Nanobody side chains at the interface with PrtN

The target is pyocin activator protein PrtN: MTTLPATLEQLRRRYDRPCLPLDEVRAEWLPHINSEEHLLKQIRLGRIRLRYTRLHSRKGIPVVYLDDLARWLLSRNPSNTQPAGHLPAFNSNGDTAP

The starting nanobody, numbered sequentially like the target: EVQLVESGGGLVQPGGSLTLSCAASGSIESIGIIAWYRQAPGKKRELVAGIYRNGFTFYMDSVKGRFTISRDNAKNSVYLQMNSLRAEDTAVYYCAAFVDAYDDYEVYWGQGTLVTVSS

Folding the sequences together gives this model.
């Protein structure tokens, strides 16, 4: 089981910084998204609810603070997700026939 | 498409140890998380532990300190080392692969491996 404080503590131990460039978050956590530009598009469309901040100005680099990263990780945590995949048939007699 | 094969289940005495293995094949580059679930008789399936592609791990509280999840990228395999086993750990253990989509996952399941903790 994970909580926000525990997740944030683990992230702080993993990353020695208060925030990460968005492209680093993409590469580490969303590698199936091929570019920062594509990730920004998915965030703008509401398909990825990851909060980011632009440093210094509207044209500054996008960064993700570790507390926002922790909140996002918890929102998609598999323990809170109803799995949608196929589970093989299994009965109490131990039969696992396809 | 992802295929998962679990192994390592069996009968073990309380206090004993057991290592489960989950070998992944198919479109494995798309897997973001591999996790172990278990289902005891008469209970709902529950998460046990998981590991992200980047090495970030998480555990349910009841197994933290007793179970350790690890991966071998060369063998495309994930392992669950179970120590200090108790009768309450008796369950069918399933490996699950979570293929990233945007904020949700496609999930692929293995067939399961039975762990029985009994004297």
């Amino acid at each position: 089981m994970t909580t926000l404080p525990a997740t944030l503590e683990q992230l702080r131990r993993r990353y020695d910084r208060p925030c990460l460039p968005l492209d680093e978050v993409r590469a580490e956590w969303l590698p199936h998204i091929n570019s920062e530009e594509h990730l920004l598009k998915q965030i703008r469309l509401g398909r990825i609810r990851l909060r980011y901040t632009r440093l210094h100005s509207r044209k500054g680099i996008p960064v993700v603070y570790l507390d926002d990263l922790a909140r996002w990780l918890l929102s998609r945590n598999p323990s809170n997700t109803q799995p949608a995949g196929h589970l093989p048939a299994f009965n109490s007699n131990g039969d696992t026939a396809p | 498409e992802v295929q998962l094969v679990e192994s390592g289940g069996g009968l073990v005495q309380p206090g004993g140890s057991l290592t489960l293995s989950c070998a992944a094949s198919g479109s494995i580059e798309s897997i973001g998380i591999i996790a172990w679930y278990r289902q005891a008789p008469g209970k709902k399936r529950e998460l046990v532990a998981g590991i992200y592609r980047n090495g970030f791990t998480f555990y349910m509280d009841s197994v933290k300190g007793r179970f350790t999840i690890s991966r071998d990228n060369a063998k495309n395999s994930v392992y669950l080392q179970m120590n200090s086993l108790r009768a309450e750990d008796t369950a069918v253990y399933y490996c699950a692969a979570f293929v990233d989509a945007y904020d949700d996952y496609e999930v692929y399941w293995g067939q399961g491996t039975l762990v029985t903790v009994s004297s």

All effects on binding described here, like the structures behind them, are computed predictions and not laboratory measurements.

Variant 1. The first swap is Asp103→Glu in the binder's CDR3 loop. The aspartate rests against target Ile48 and hydrogen-bonds to target Trp72 and the backbones of Arg47 and Arg49. The result is a large predicted loss, so the starting design remains the baseline. No reliable pose emerges. Since the charge is unchanged, the extra length is the likely problem.

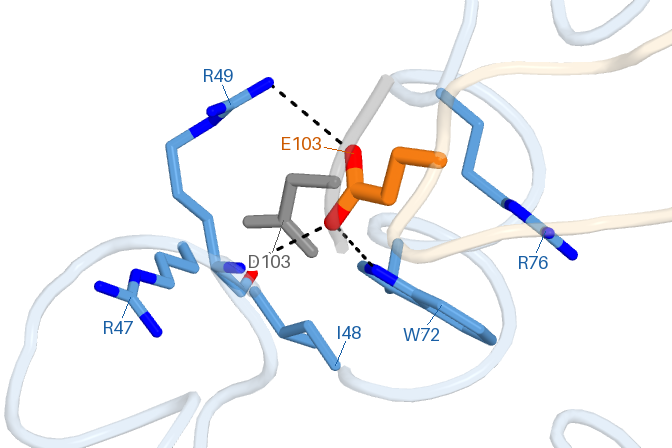
Asp103→Glu near target Arg47, Ile48, Arg49 and Trp72, with the old side chain gray, the new one orange and target residues blue. Throughout, dashed lines are the polar contacts of just the one model drawn; the text follows the consensus of the predictions, so the two can differ.

Variant 2. Two CDR2 swaps come together, Tyr52→Trp and Phe58→Met. The tyrosine lies against target Trp29 and Leu73, the phenylalanine against target Pro78. The pair scores about level with the baseline and is not kept. Trp52 touches only target Trp29, Met58 meets target Thr2, and binder Val92 leaves target Phe90. Both positions seem to tolerate other bulky, largely nonpolar residues.

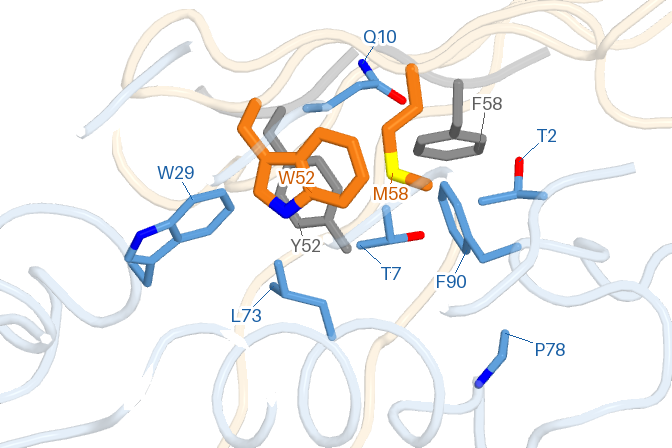
Tyr52→Trp and Phe58→Met with target Thr2, Trp29, Leu73 and Pro78.

Variant 3. Phe56→Tyr adds a hydroxyl to a CDR2 ring nestled among target Gln10, Leu11, Arg14 and Trp29. This variant comes out behind in the prediction. Its placement is uncertain, but the hydroxyl may crowd the site or be buried without a partner.

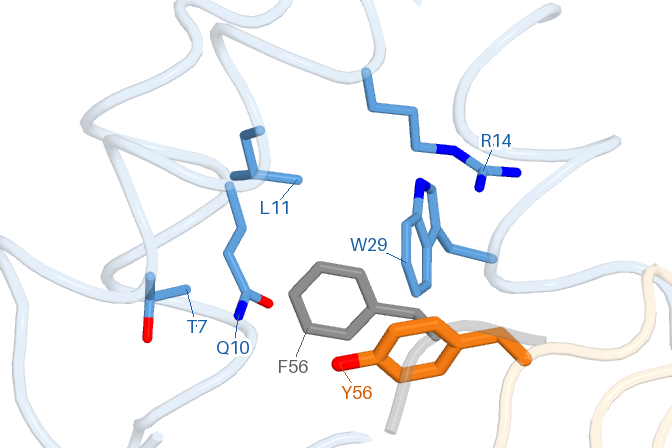
Phe56→Tyr among target Gln10, Leu11, Arg14 and Trp29.

Variant 4. Tyr105→Asp replaces a CDR3 ring that lies along target Arg76 and hydrogen-bonds to it. It scores far below the baseline, with no dependable pose. Although aspartate could pair with arginine, this spot probably needs a broad ring more than an opposite charge.

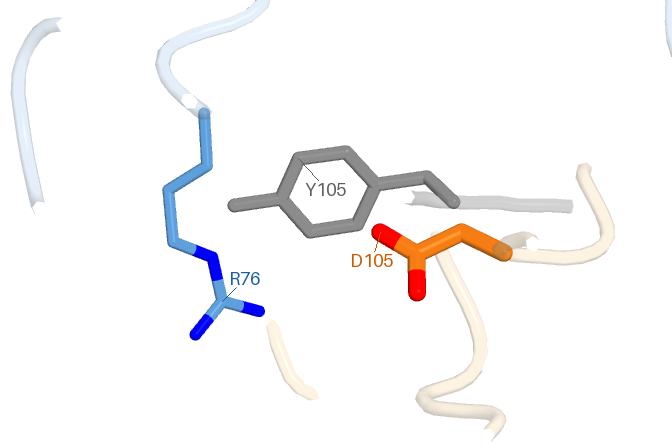
Tyr105→Asp beside target Arg76.

Variant 5. Phe56→Val puts a small branched residue in place of the ring that touches target Gln10, Leu11, Arg14 and Trp29. The predicted loss is large, and no clear binding mode appears. Valine is presumably too short to span these helical residues. Taken with the tyrosine result, this suggests a site that needs both bulk and a nonpolar tip.

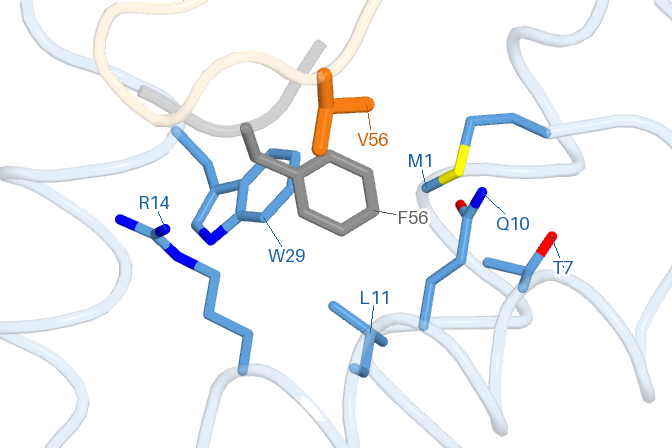
Phe56→Val with target Gln10, Leu11, Arg14 and Trp29.

Variant 6. In CDR2, Asn54→Pro changes a residue that hydrogen-bonds to the backbone of target Glu28 and, through its own backbone, to target Arg14. The variant comes out ahead in the prediction and becomes the baseline. Proline keeps the Arg14 bond and presses against target Glu28 and Trp29. The binder shifts: its Tyr52 gains hydrogen bonds to target Leu73 and Asn77, and its Phe58 reaches Asn77, while its Tyr37, Thr57 and Ala101 lose hydrogen bonds. Proline may stiffen the loop in a shape that seats the neighbouring rings better.

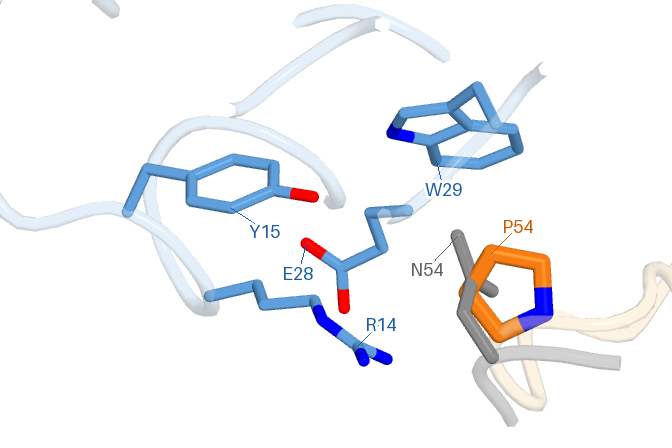
Asn54→Pro near target Arg14, Tyr15, Glu28 and Trp29.

Variant 7. Tyr102→Trp and Tyr105→Gln alter two CDR3 rings, the first touching target Gln42 and Arg47, the second target Arg76. Together they underperform heavily in silico, leaving no trustworthy pose. Tryptophan may be too large at 102, or the ring may be missed at 105; the pair cannot separate these causes.

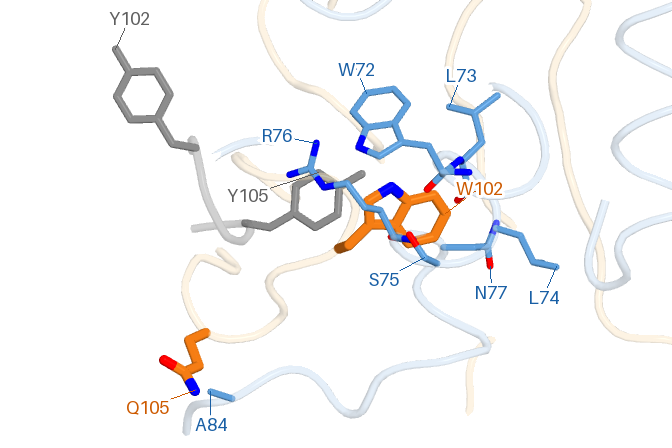
Tyr102→Trp and Tyr105→Gln overlaid on the baseline pose, near target Trp72, Arg76 and Asn77.

Variant 8. Thr57→Pro changes a CDR2 residue that now only grazes target Met1 and Gln10. It falls far behind in the prediction and is set aside. The complex is too uncertain for contacts to explain why.

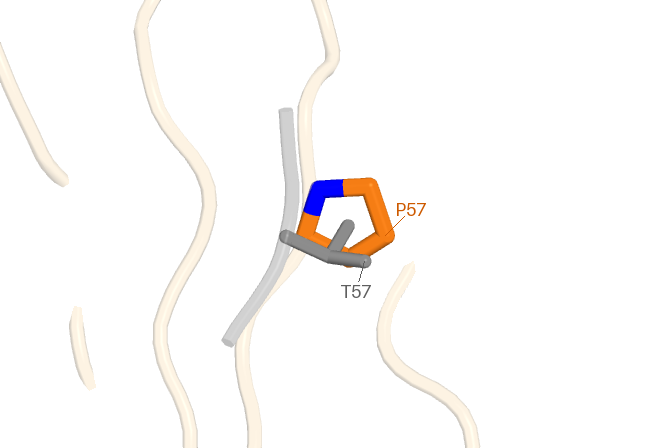
Thr57→Pro overlaid on the baseline pose.

Variant 9. Tyr105→Trp enlarges the CDR3 ring resting on target Arg76. A large predicted gain makes this the new baseline. Tryptophan still covers the arginine and adds a hydrogen bond to its backbone. Elsewhere, binder Thr57 regains its bond to target Gln10, and binder Tyr102 again reaches target Ile48. The indole probably suits this spot by combining a wide face with a hydrogen-bond donor, consistent with the losses whenever the ring is removed.

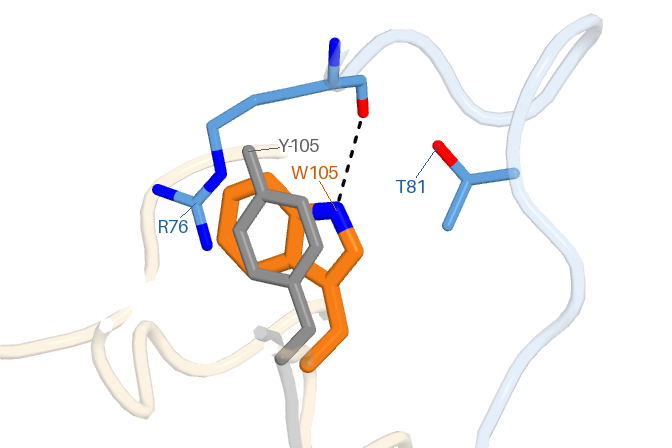
Tyr105→Trp beside target Arg76 and Thr81.

Variant 10. Asp103→Ala and Asp104→Gln remove two negative charges from CDR3. Asp103 touches target Arg47, bonds to its backbone and forms a salt bridge with target Arg49, while the backbone of Asp104 bonds to target Arg76. The prediction is essentially unchanged, and the baseline stays. Ala103 keeps the backbone bond, and Gln104 only brushes Arg76. Neither charge appears essential, which fits length being the trouble with glutamate at 103.

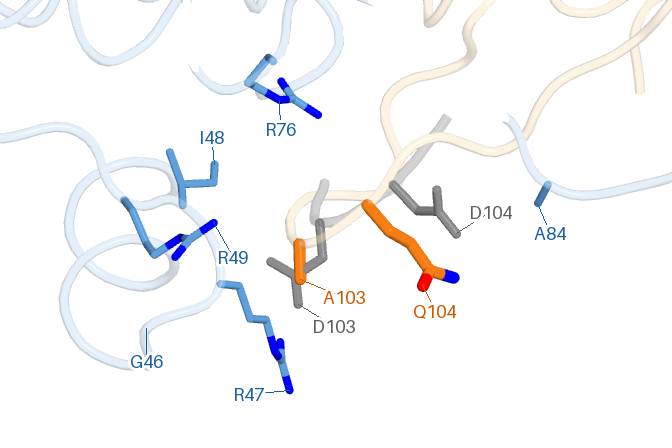
Asp103→Ala and Asp104→Gln near target Arg47, Arg49 and Arg76.

Variant 11. Arg53→His shortens a CDR2 side chain that leans on target Pro31. The variant scores far below the baseline. Histidine bonds to the backbone of target Glu28 and touches Trp29, but binder Tyr52 loses its bonds to target Leu73 and Asn77, and binder Leu47 leaves target Pro78. The new local contacts seem to cost more valuable ones elsewhere.

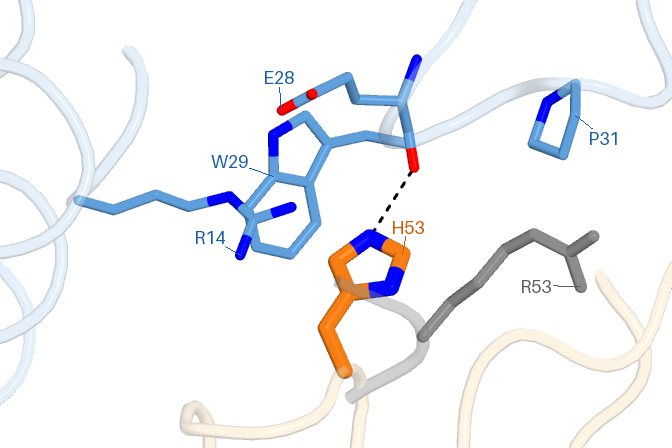
Arg53→His with target Glu28, Trp29 and Pro31.

Variant 12. Pro54→Glu in CDR2 is paired with Asp103→Tyr in CDR3. The proline contacts target Arg14, Glu28 and Trp29, and the aspartate target Arg47 and Arg49. The outcome is a large predicted loss. In an altered pose, Glu54 lacks the Arg14 bond, and Tyr103 meets target Gln42 and Arg47 without the backbone-to-backbone bond. Binder Tyr52 also parts from target Leu73. A looser loop, an acid beside target Glu28 or excess bulk at 103 could each be responsible.

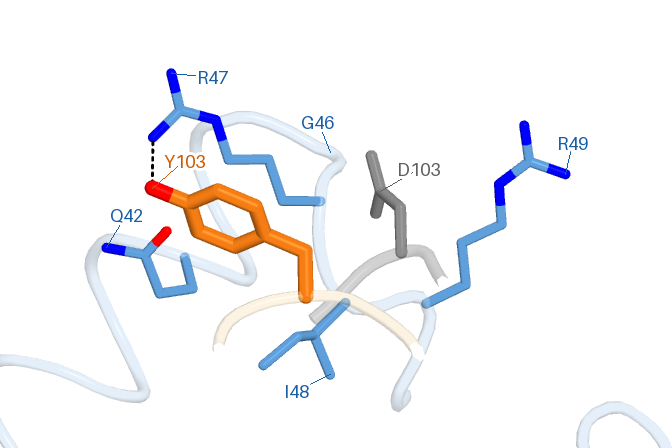
Asp103→Tyr near target Gln42, Arg47 and Arg49.

Variant 13. Ala101→Lys adds a long, positive side chain at a CDR3 position in only marginal contact with target Arg76. It roughly ties with the baseline in silico and is not kept. Lysine makes equally little contact, suggesting that this side chain contributes little to the interface.

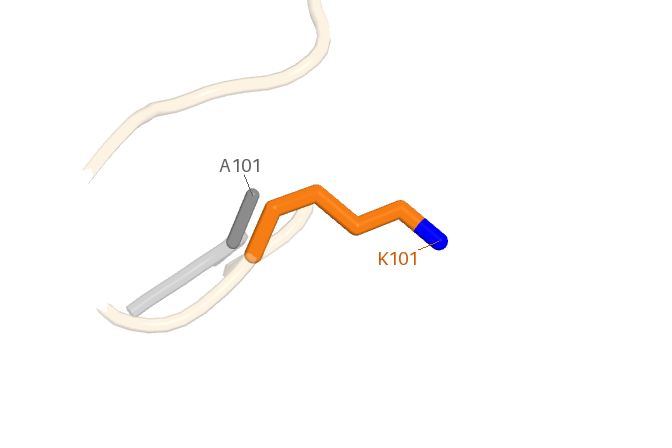
Ala101→Lys in close-up.

Variant 14. Tyr52→Val removes the CDR2 ring that sits against target Trp29 and Leu73 and hydrogen-bonds to Asn77 and the Leu73 backbone. This swap underperforms by a wide margin in silico, and its pose is unresolved. Valine probably cannot fill the space, whereas the tryptophan tolerated in variant 2 still offers an aromatic surface.

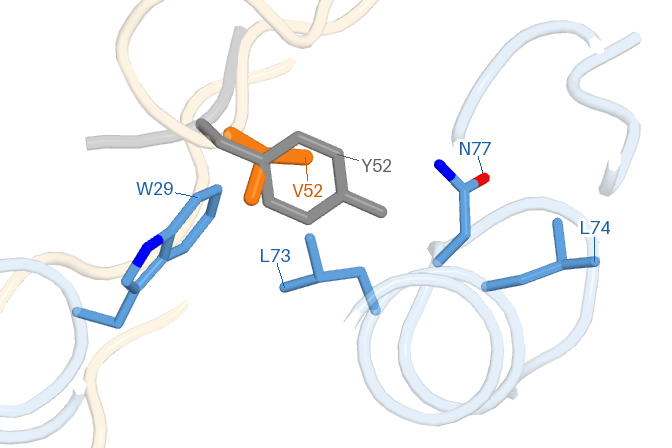
Tyr52→Val overlaid on the baseline pose, with target Trp29, Leu73 and Asn77.

Variant 15. Thr57→Pro and Ala101→Lys are now combined. The threonine's backbone bonds to target Gln10, and the alanine hardly reaches target Arg76. The pair scores above the baseline and replaces it. Pro57 gives up that bond and just skims target Met1 and Gln10, while Lys101 stays at the fringe of Arg76, so these contacts do not explain the gain. Proline alone loses heavily before Trp105 is present, and lysine alone is neutral. The effect of a swap apparently depends on the sequence around it.

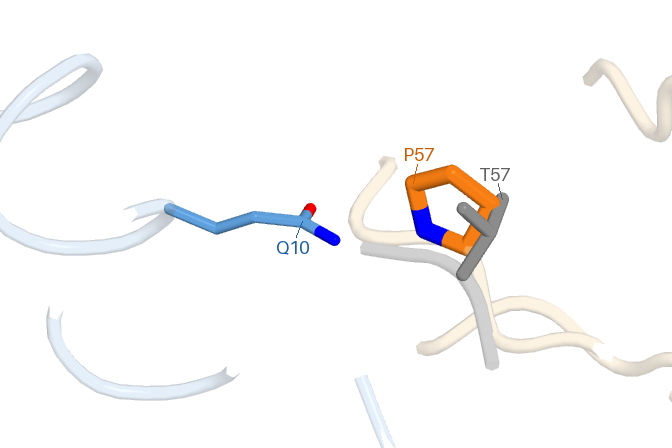
Thr57→Pro beside target Gln10.

Variant 16. Tyr102→Asp and Trp105→Tyr both fall in CDR3. Tyr102 lies against target Ile33, Gln42, Arg47 and Ile48, with a backbone bond to Arg76, the residue that binder Trp105 covers and bonds to. The variant comes out far behind in the prediction. The binder repositions, Asp102 retains only the Arg47 contact and its backbone bond, and Tyr105 lacks the tryptophan's hydrogen bond. Reversing variant 9 probably accounts for part of the loss, and the missing ring at 102 may add to it.

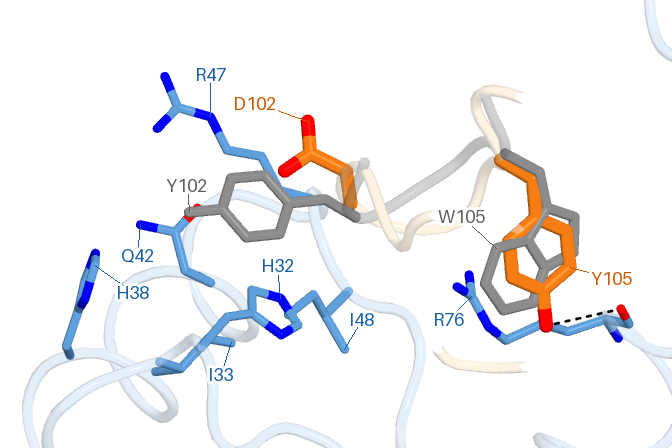
Tyr102→Asp and Trp105→Tyr with target Ile33, Gln42, Arg47, Ile48 and Arg76.

The best design overall is variant 15, which carries Asn54→Pro, Thr57→Pro, Ala101→Lys and Tyr105→Trp. It far outperforms the starting nanobody in silico, and its interface is predicted with confidence.

Its sequence: EVQLVESGGGLVQPGGSLTLSCAASGSIESIGIIAWYRQAPGKKRELVAGIYRPGFPFYMDSVKGRFTISRDNAKNSVYLQMNSLRAEDTAVYYCAAFVDKYDDWEVYWGQGTLVTVSS

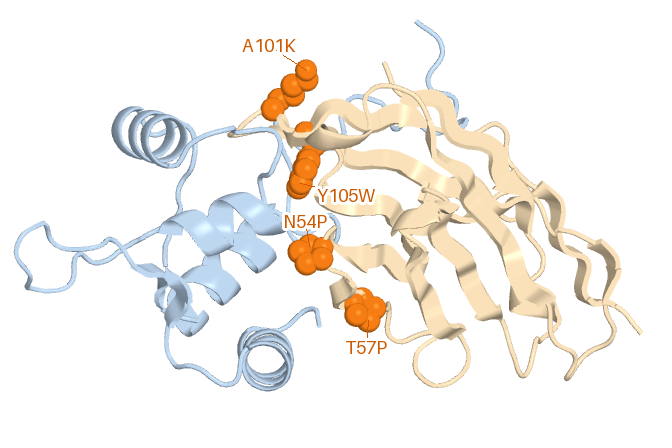
The whole final complex, with the target pale blue, the binder pale orange and side chains that differ from the start as orange spheres.

Against PrtN, the predictions favor aromatic side chains in two binder loops. In CDR2, they favor phenylalanine at 56, against target Leu11, Arg14, Tyr15 and Trp29, and a large ring at 52, where tyrosine also bonds to target Leu73 and Asn77. Proline at 54 and arginine at 53 appear to support this arrangement. Nearby, binder Ile33, Leu47, Phe58 and Phe98 give target Pro78 a nonpolar surround.

In CDR3, the predictions favor tryptophan at 105 over target Arg76, which also forms a salt bridge with binder Asp100 and bonds to the binder backbone at 102 and 104. They support keeping tyrosine at 102, although it is only changed in pairs, and a short residue at 103 that preserves the backbone bond to target Arg47. Proline at 57 is favored only in the design that also has Lys101 and Trp105.

The predictions argue against shrinking the rings at 52, 56 or 105, adding a hydroxyl at 56, placing histidine at 53, or lengthening the side chain at 103. Although the site is rich in arginine, no variant that trades an aromatic ring for an acid comes out ahead.